Researcher: What surface does the binder cover on this target, Ribonuclease P from a Candidatus Diapherotrites archaeon?

The target sequence is: MNGGRKDLVQGIAEKRIRILFKLAEEFSSKNAERSRQYIELALRIASRNKAKMPKELKAKYCKKCKSFLSEKNSSLEKKGELAVLKCKECGFERKMGL

The starting minibinder, 65 residues long, is: QSMKVEIAEDIVREIIKNAKTVEDFKEIKDDIADLLPDKSSPEYKKFIKMLDEGAKEVEKKQKNN

The two are predicted to dock like this:
Amino acid sequence: MNGGRKDLVQGIAEKRIRILFKLAEEFSSKNAERSRQYIELALRIASRNKAKMPKELKAKYCKKCKSFLSEKNSSLEKKGELAVLKCKECGFERKMGL
Amino acid sequence: QSMKVEIAEDIVREIIKNAKTVEDFKEIKDDIADLLPDKSSPEYKKFIKMLDEGAKEVEKKQKNN
């Protein structure tokens, strides 16, 4: 697969991931299970196409329970040069670079 | 199962709404098949038809401009 075609596929996958996160946010208070399914699909699309999760979305979901995360159900606490993202839905904590 | 149908419909409609080129429809049928693995179902066939028609509409707009 040449590099130009691979870049096109990854760009298309990123657009779909962003659509799915928009839908996950819209349903996060309406139907949490449906919101989680959008996140799960976005993660499958990223894996299938070897596309990286966009950096700004990495703090918007829980890697364990797949909940969409906002200030209402998560915390981001600075610990030195790292941040700790805590999902309040399941208690999972994740270290992130700043 | 009906939640999977609703999820697939939302995805199909959002992709059609946001598509600017025919490439925006690339491999979307695989994503729909993951949600609706029975390709003989009326829901799957409906969504495939919607995607095909949406791609045609985008192609027409590209050629008419």

Modeller: It lays two helices across a largely helical face, where arginines and lysines surround nonpolar side chains. All structures and outcomes here come from computation, with nothing measured experimentally. Each round makes one replacement in the parent, meaning the best design so far.

Researcher: Is p.Glu14Ile likely to make the binder stickier?

Modeller: No, it is predicted to be far less sticky. Glu14, in the binder's first helix, rests against target Ile19 and Leu23 and forms a salt bridge with target Lys22. Isoleucine cannot supply that charge pairing, which may explain the loss, but the variant has no reliable placement to inspect.

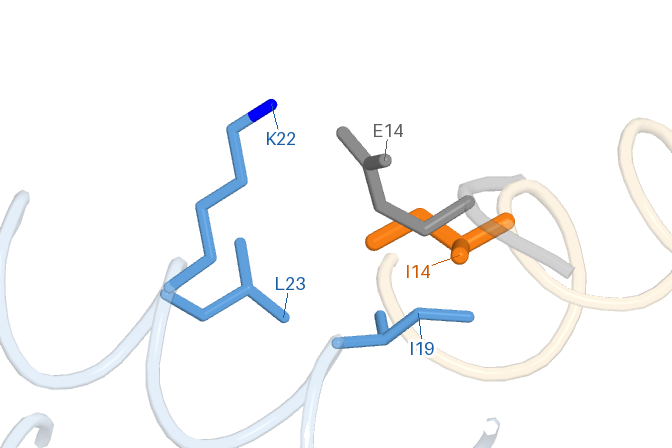
The site of p.Glu14Ile, with the old side chain gray, the new one orange, and target Ile19, Lys22 and Leu23 blue. The close-ups each come from a single predicted structure, whose polar contacts are dashed; some don't hold up in repeat predictions, and the text doesn't count them.

Researcher: Does the p.Met3Glu variant show enhanced affinity over the parent?

Modeller: No, predicted affinity is diminished. Binder Met3, early in the first helix, lies against target Glu33 and Arg34. The variant's position is uncertain, so I can only infer that a charged group suits this spot less than methionine's flexible, nonpolar chain.

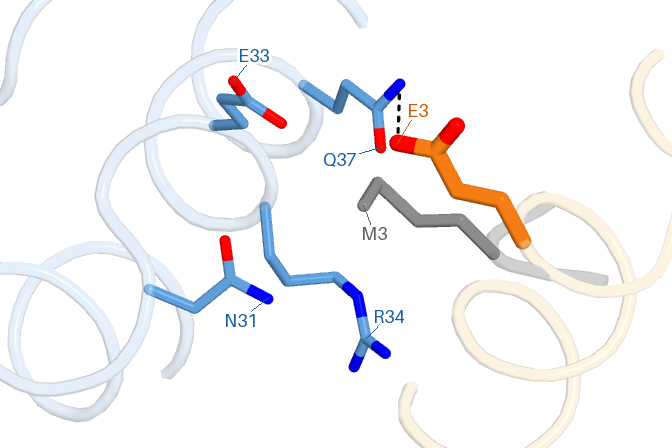
The site of p.Met3Glu, with target Asn31, Glu33, Arg34 and Gln37.

Researcher: Should I expect p.Met3Lys to leave binding intact, or change it?

Modeller: Expect a change for the worse. Lysine forms a salt bridge with target Glu33, but methionine's packing goes. Other contacts shift too: binder Asp10 gains target Phe27, while binder Ile7, Ile28 and Asp31 each lose some packing. The new charge pair apparently fails to compensate.

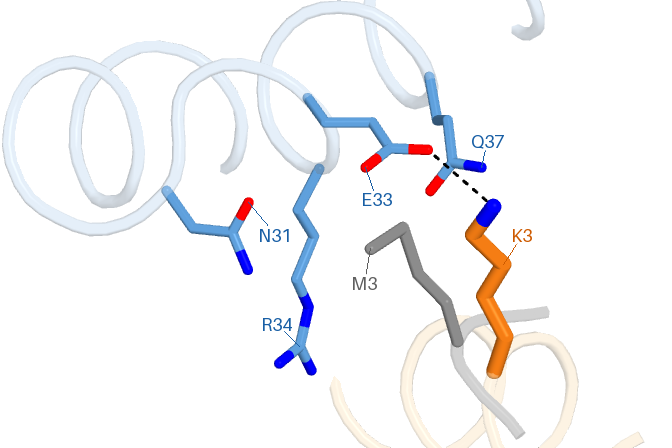
The site of p.Met3Lys, with target Asn31, Glu33, Arg34 and Gln37.

Researcher: How's binding affected by p.Glu27Gln?

Modeller: It isn't, really, in the prediction. Glu27, in the binder's second helix, only grazes target Arg16 and Asn49. Glutamine settles against target Ile12 and Arg16 and hydrogen-bonds to the latter. Why these contacts bring no clear benefit is unexplained, and the parent stays.

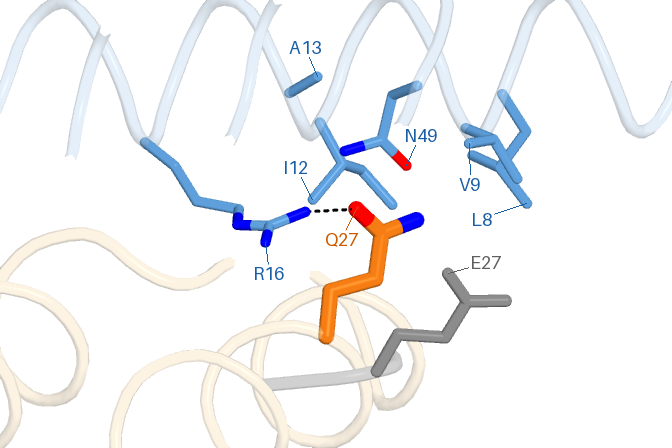
The site of p.Glu27Gln, with target residues including Ile12, Arg16 and Asn49.

Researcher: Is p.Asp31Gln likely to make the binder stickier?

Modeller: No, it is modelled as much less sticky. Binder Asp31 forms salt bridges with target Arg16 and Arg48 and touches target Ile45. Glutamine is longer and neutral, so lost charge pairing is a plausible cause, though the variant's own contacts are too uncertain to describe.

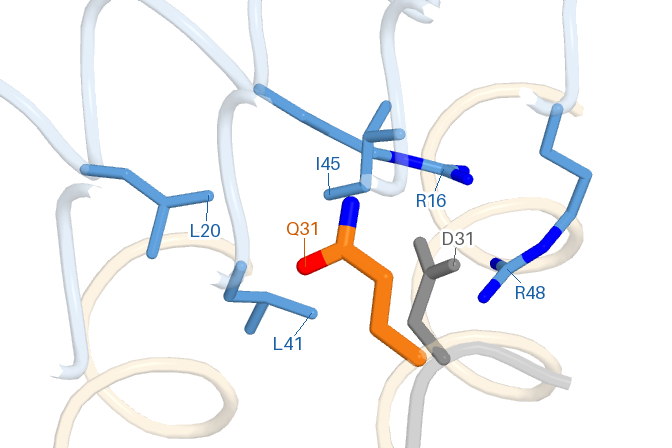
The p.Asp31Gln variant laid onto the parent's pose, with target Arg16, Leu20, Leu41, Ile45 and Arg48.

Researcher: Does p.Phe25Asp enhance affinity over the parent?

Modeller: No, computed affinity is greatly diminished, and no dependable binding arrangement emerges. Binder Phe25 only brushes target Arg16, so its interface contacts don't explain this. The ring may instead support the binder's own fold.

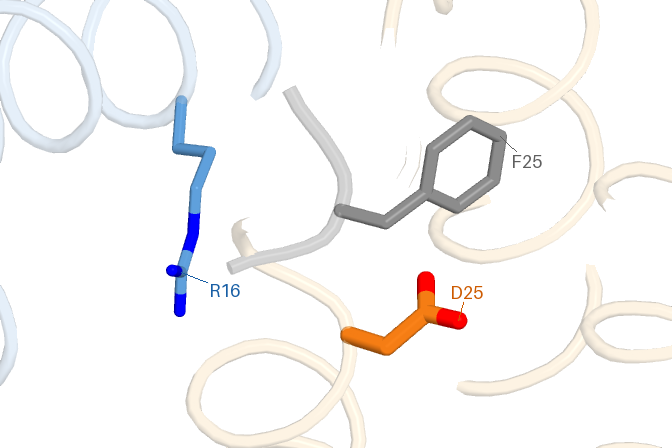
The site of p.Phe25Asp, with target Arg16.

Researcher: Should I expect p.Glu14Trp to preserve binding, or change it?

Modeller: Expect a large change for the worse, with no trustworthy placement on the target. Tryptophan, like isoleucine, offers nonpolar surface for target Ile19 and Leu23 but no negative charge for target Lys22. Together, these replacements suggest that the site favors glutamate's slim stem and acidic tip.

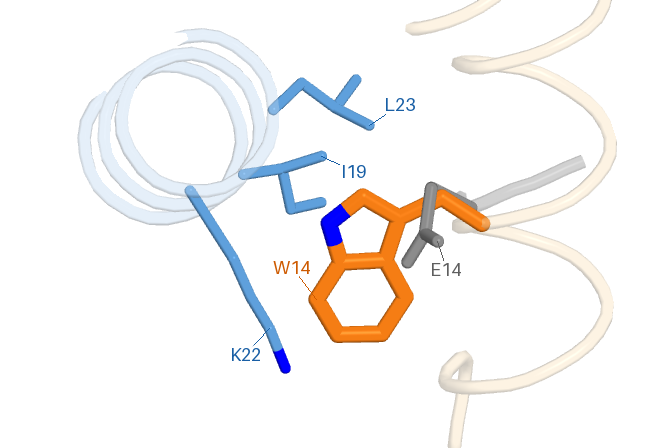
The site of p.Glu14Trp, with target Ile19, Lys22 and Leu23.

Researcher: How's binding affected by p.Phe25Met?

Modeller: Very negatively, according to the prediction, and the complex is again poorly defined. The faint contact with target Arg16 hardly accounts for that. Since methionine and aspartate both fare badly, nonpolar character alone seems insufficient, and the binder may need the ring's shape to hold its helices in place.

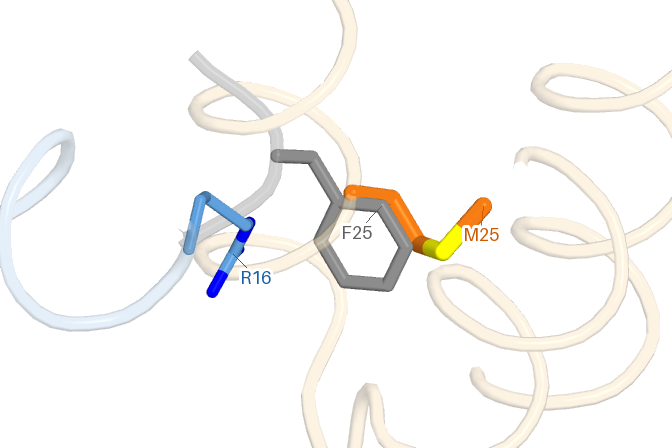
The site of p.Phe25Met, with target Arg16.

Researcher: Is p.Glu27Tyr likely to make the binder stickier?

Modeller: Yes, it is predicted to be stickier, and this variant becomes the parent. Where glutamate scarcely reaches the target, tyrosine lies against target Ile12 and Arg16. Glutamine reaches those same residues without a gain, so the advantage probably comes from how a broad ring covers the isoleucine and the arginine side chain.

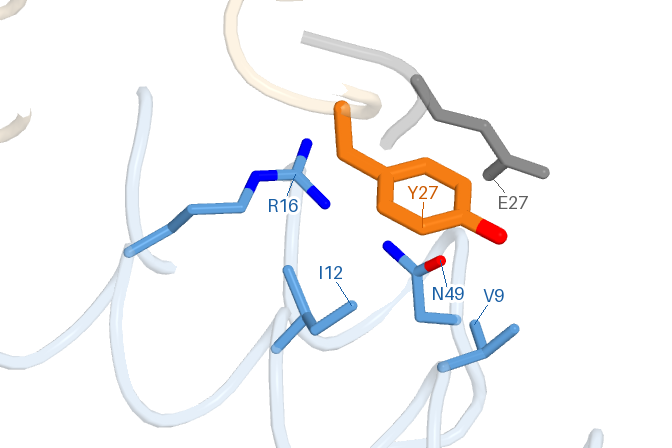
The site of p.Glu27Tyr, with target Val9, Ile12, Arg16 and Asn49.

Researcher: Does p.Lys20Glu enhance affinity over this parent?

Modeller: Yes, predicted affinity is enhanced, and the replacement is kept alongside Tyr27. Lys20, in the loop between the binder's interface helices, has no consistent partner on the target. Glutamate forms a salt bridge with target Lys15, so reversing the charge seems to recruit the loop into the interface.

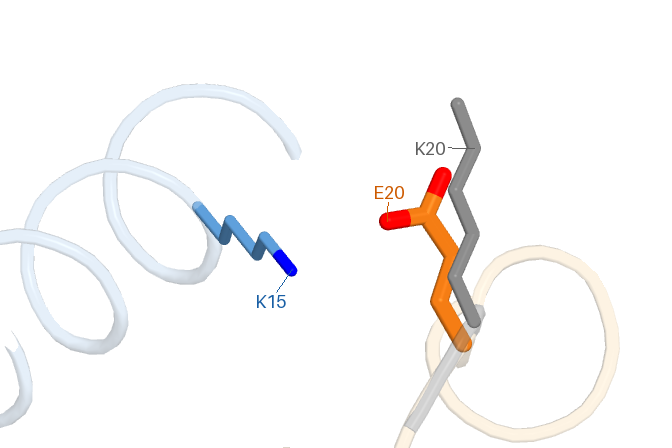
The site of p.Lys20Glu, with target Lys15.

Researcher: Should I expect p.Asp24Glu to leave binding intact, or change it?

Modeller: Expect a large change for the better, which carries forward. Binder Asp24 already pairs with target Lys15. Glutamate keeps that bridge and adds packing against target Ile12 and Lys15, presumably through the reach of its extra methylene. Changes elsewhere may contribute: binder Asn18 gains a backbone hydrogen bond with target Lys15, binder Glu23 pairs with target Arg5, and binder Glu6 leans on target Arg34.

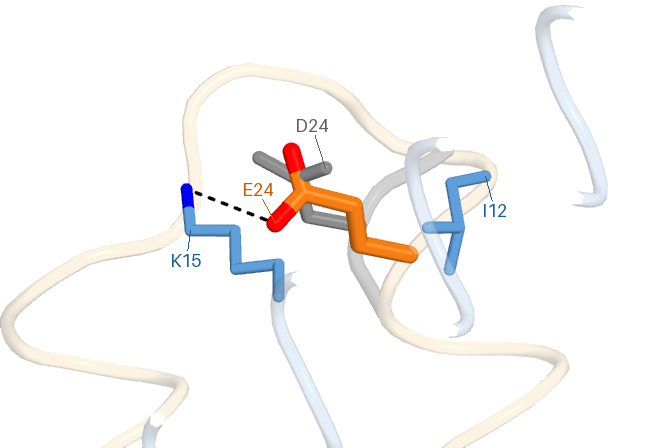
The site of p.Asp24Glu, with target Ile12 and Lys15.

Researcher: How's binding affected by p.Asp34Trp?

Modeller: Negatively, as modelled, so Asp34 stays. In the parent, this second-helix residue forms salt bridges with target Arg44 and Arg48. Tryptophan trades them for packing against target Leu41 and Arg44. Beside these arginines, a negative charge appears to be worth more than a large ring.

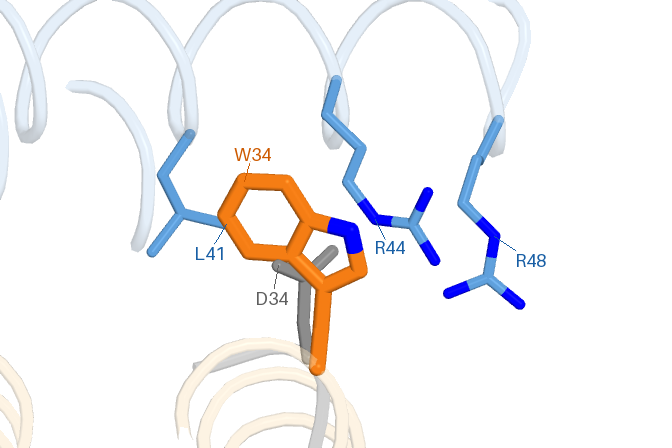
The site of p.Asp34Trp, with target Leu41, Arg44 and Arg48.

Researcher: Is p.Ile7Met likely to make the binder stickier?

Modeller: Yes, it is expected to be stickier, and Met7 joins the parent. Both side chains sit against target Arg34, Gln37 and Tyr38. Nearby, binder Met3, Ile11 and Glu14 gain packing with target Gln37, Tyr38 and Lys22 respectively, while binder Glu6 and Ile28 lose some. The unbranched methionine may let the first helix settle more comfortably.

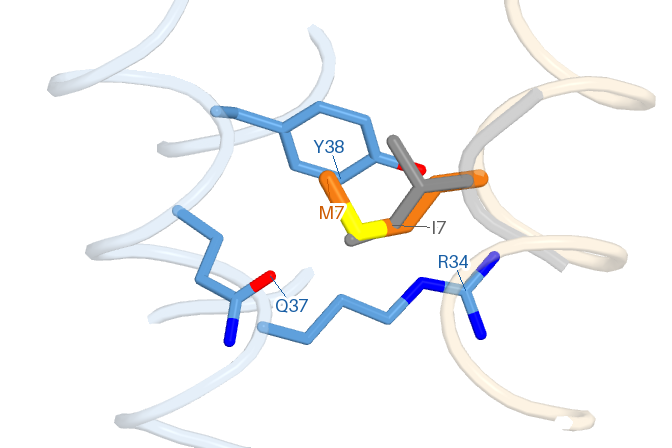
The site of p.Ile7Met, with target Arg34, Gln37 and Tyr38.

Researcher: Does the p.Met3Arg variant show enhanced affinity over that parent?

Modeller: No, computed affinity is diminished. Binder Met3 now touches target Glu33, Arg34 and Gln37, whereas arginine retains only Arg34. With glutamate and lysine also losing ground, the position seems to prefer uncharged packing to a charge of either sign.

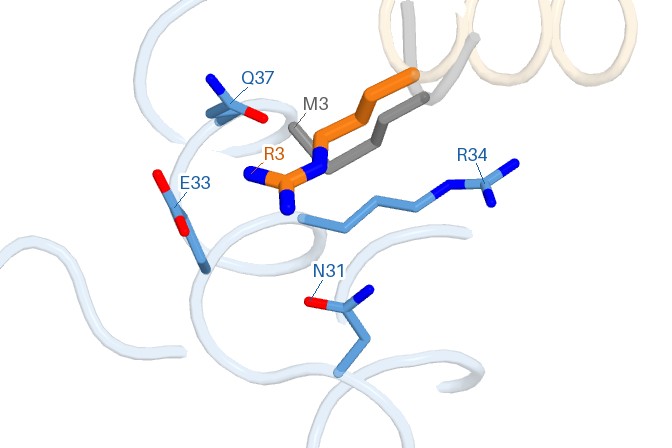
The site of p.Met3Arg, with target Asn31, Glu33, Arg34 and Gln37.

Researcher: Should I expect p.Asp10Tyr to preserve binding, or change it?

Modeller: Expect it to remain about intact, so the parent stands. Binder Asp10 touches target Leu23, forms a salt bridge with target Arg34 and hydrogen-bonds to target Tyr38. Tyrosine gives up the polar links and rests on target Leu23 and Phe27, in what looks like an even trade.

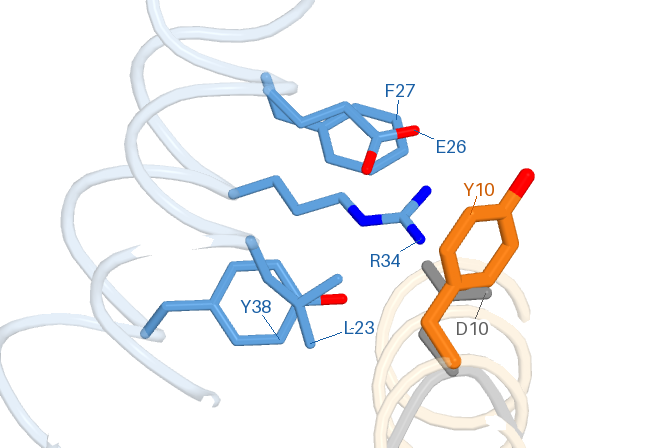
The site of p.Asp10Tyr, with target Leu23, Glu26, Phe27, Arg34 and Tyr38.

Researcher: How's binding affected by p.Asp10Phe?

Modeller: Hardly at all, by prediction, and Asp10 stays. Phenylalanine likewise exchanges the polar links for contact with target Phe27 while keeping target Leu23. Binder Glu20 also loses its bridge to target Lys15. The similar outcomes for both rings suggest that tyrosine's hydroxyl adds little here.

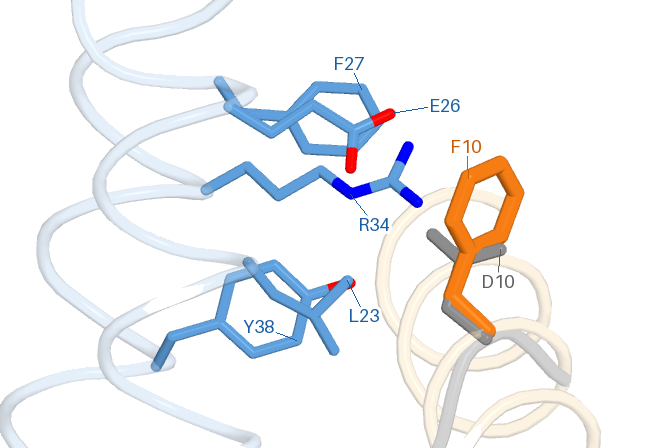
The site of p.Asp10Phe, with target Leu23, Glu26, Phe27, Arg34 and Tyr38.

Researcher: Which design comes out best overall?

Modeller: The one combining p.Glu27Tyr, p.Lys20Glu, p.Asp24Glu and p.Ile7Met. It is predicted to bind far better than the starting design, and its interface is modelled with confidence.

Its sequence is: QSMKVEMAEDIVREIIKNAETVEEFKYIKDDIADLLPDKSSPEYKKFIKMLDEGAKEVEKKQKNN

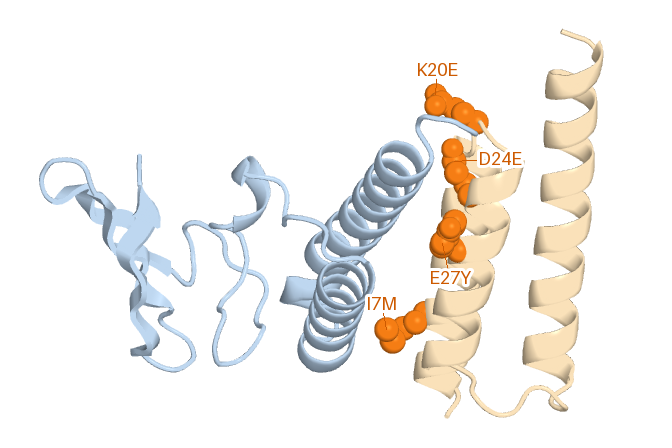
The whole final complex, with the target pale blue, the binder pale orange, and side chains that differ from the start as orange spheres.

Researcher: What does this target want from a binder?

Modeller: The predictions favor acidic side chains that reach its positive charges. Binder Glu14 pairs with target Lys22, binder Asp31 with target Arg16, and binder Asp34 with target Arg44 and Arg48. Glutamates at binder positions 20 and 24 both engage target Lys15, and position 24 suggests that length matters even when the charge already matches.

They also favor close packing around those pairs: an aromatic ring at binder position 27 over target Ile12 and Arg16, and flexible, nonpolar methionines at positions 3 and 7 along the target helix bearing Arg34 and Gln37. Binder position 10 is more tolerant, accepting aspartate, tyrosine or phenylalanine.

On these predictions, avoid charging binder position 3, exchanging the acids at 14, 31 or 34 for neutral side chains, or replacing Phe25 merely because it makes so little contact with the target.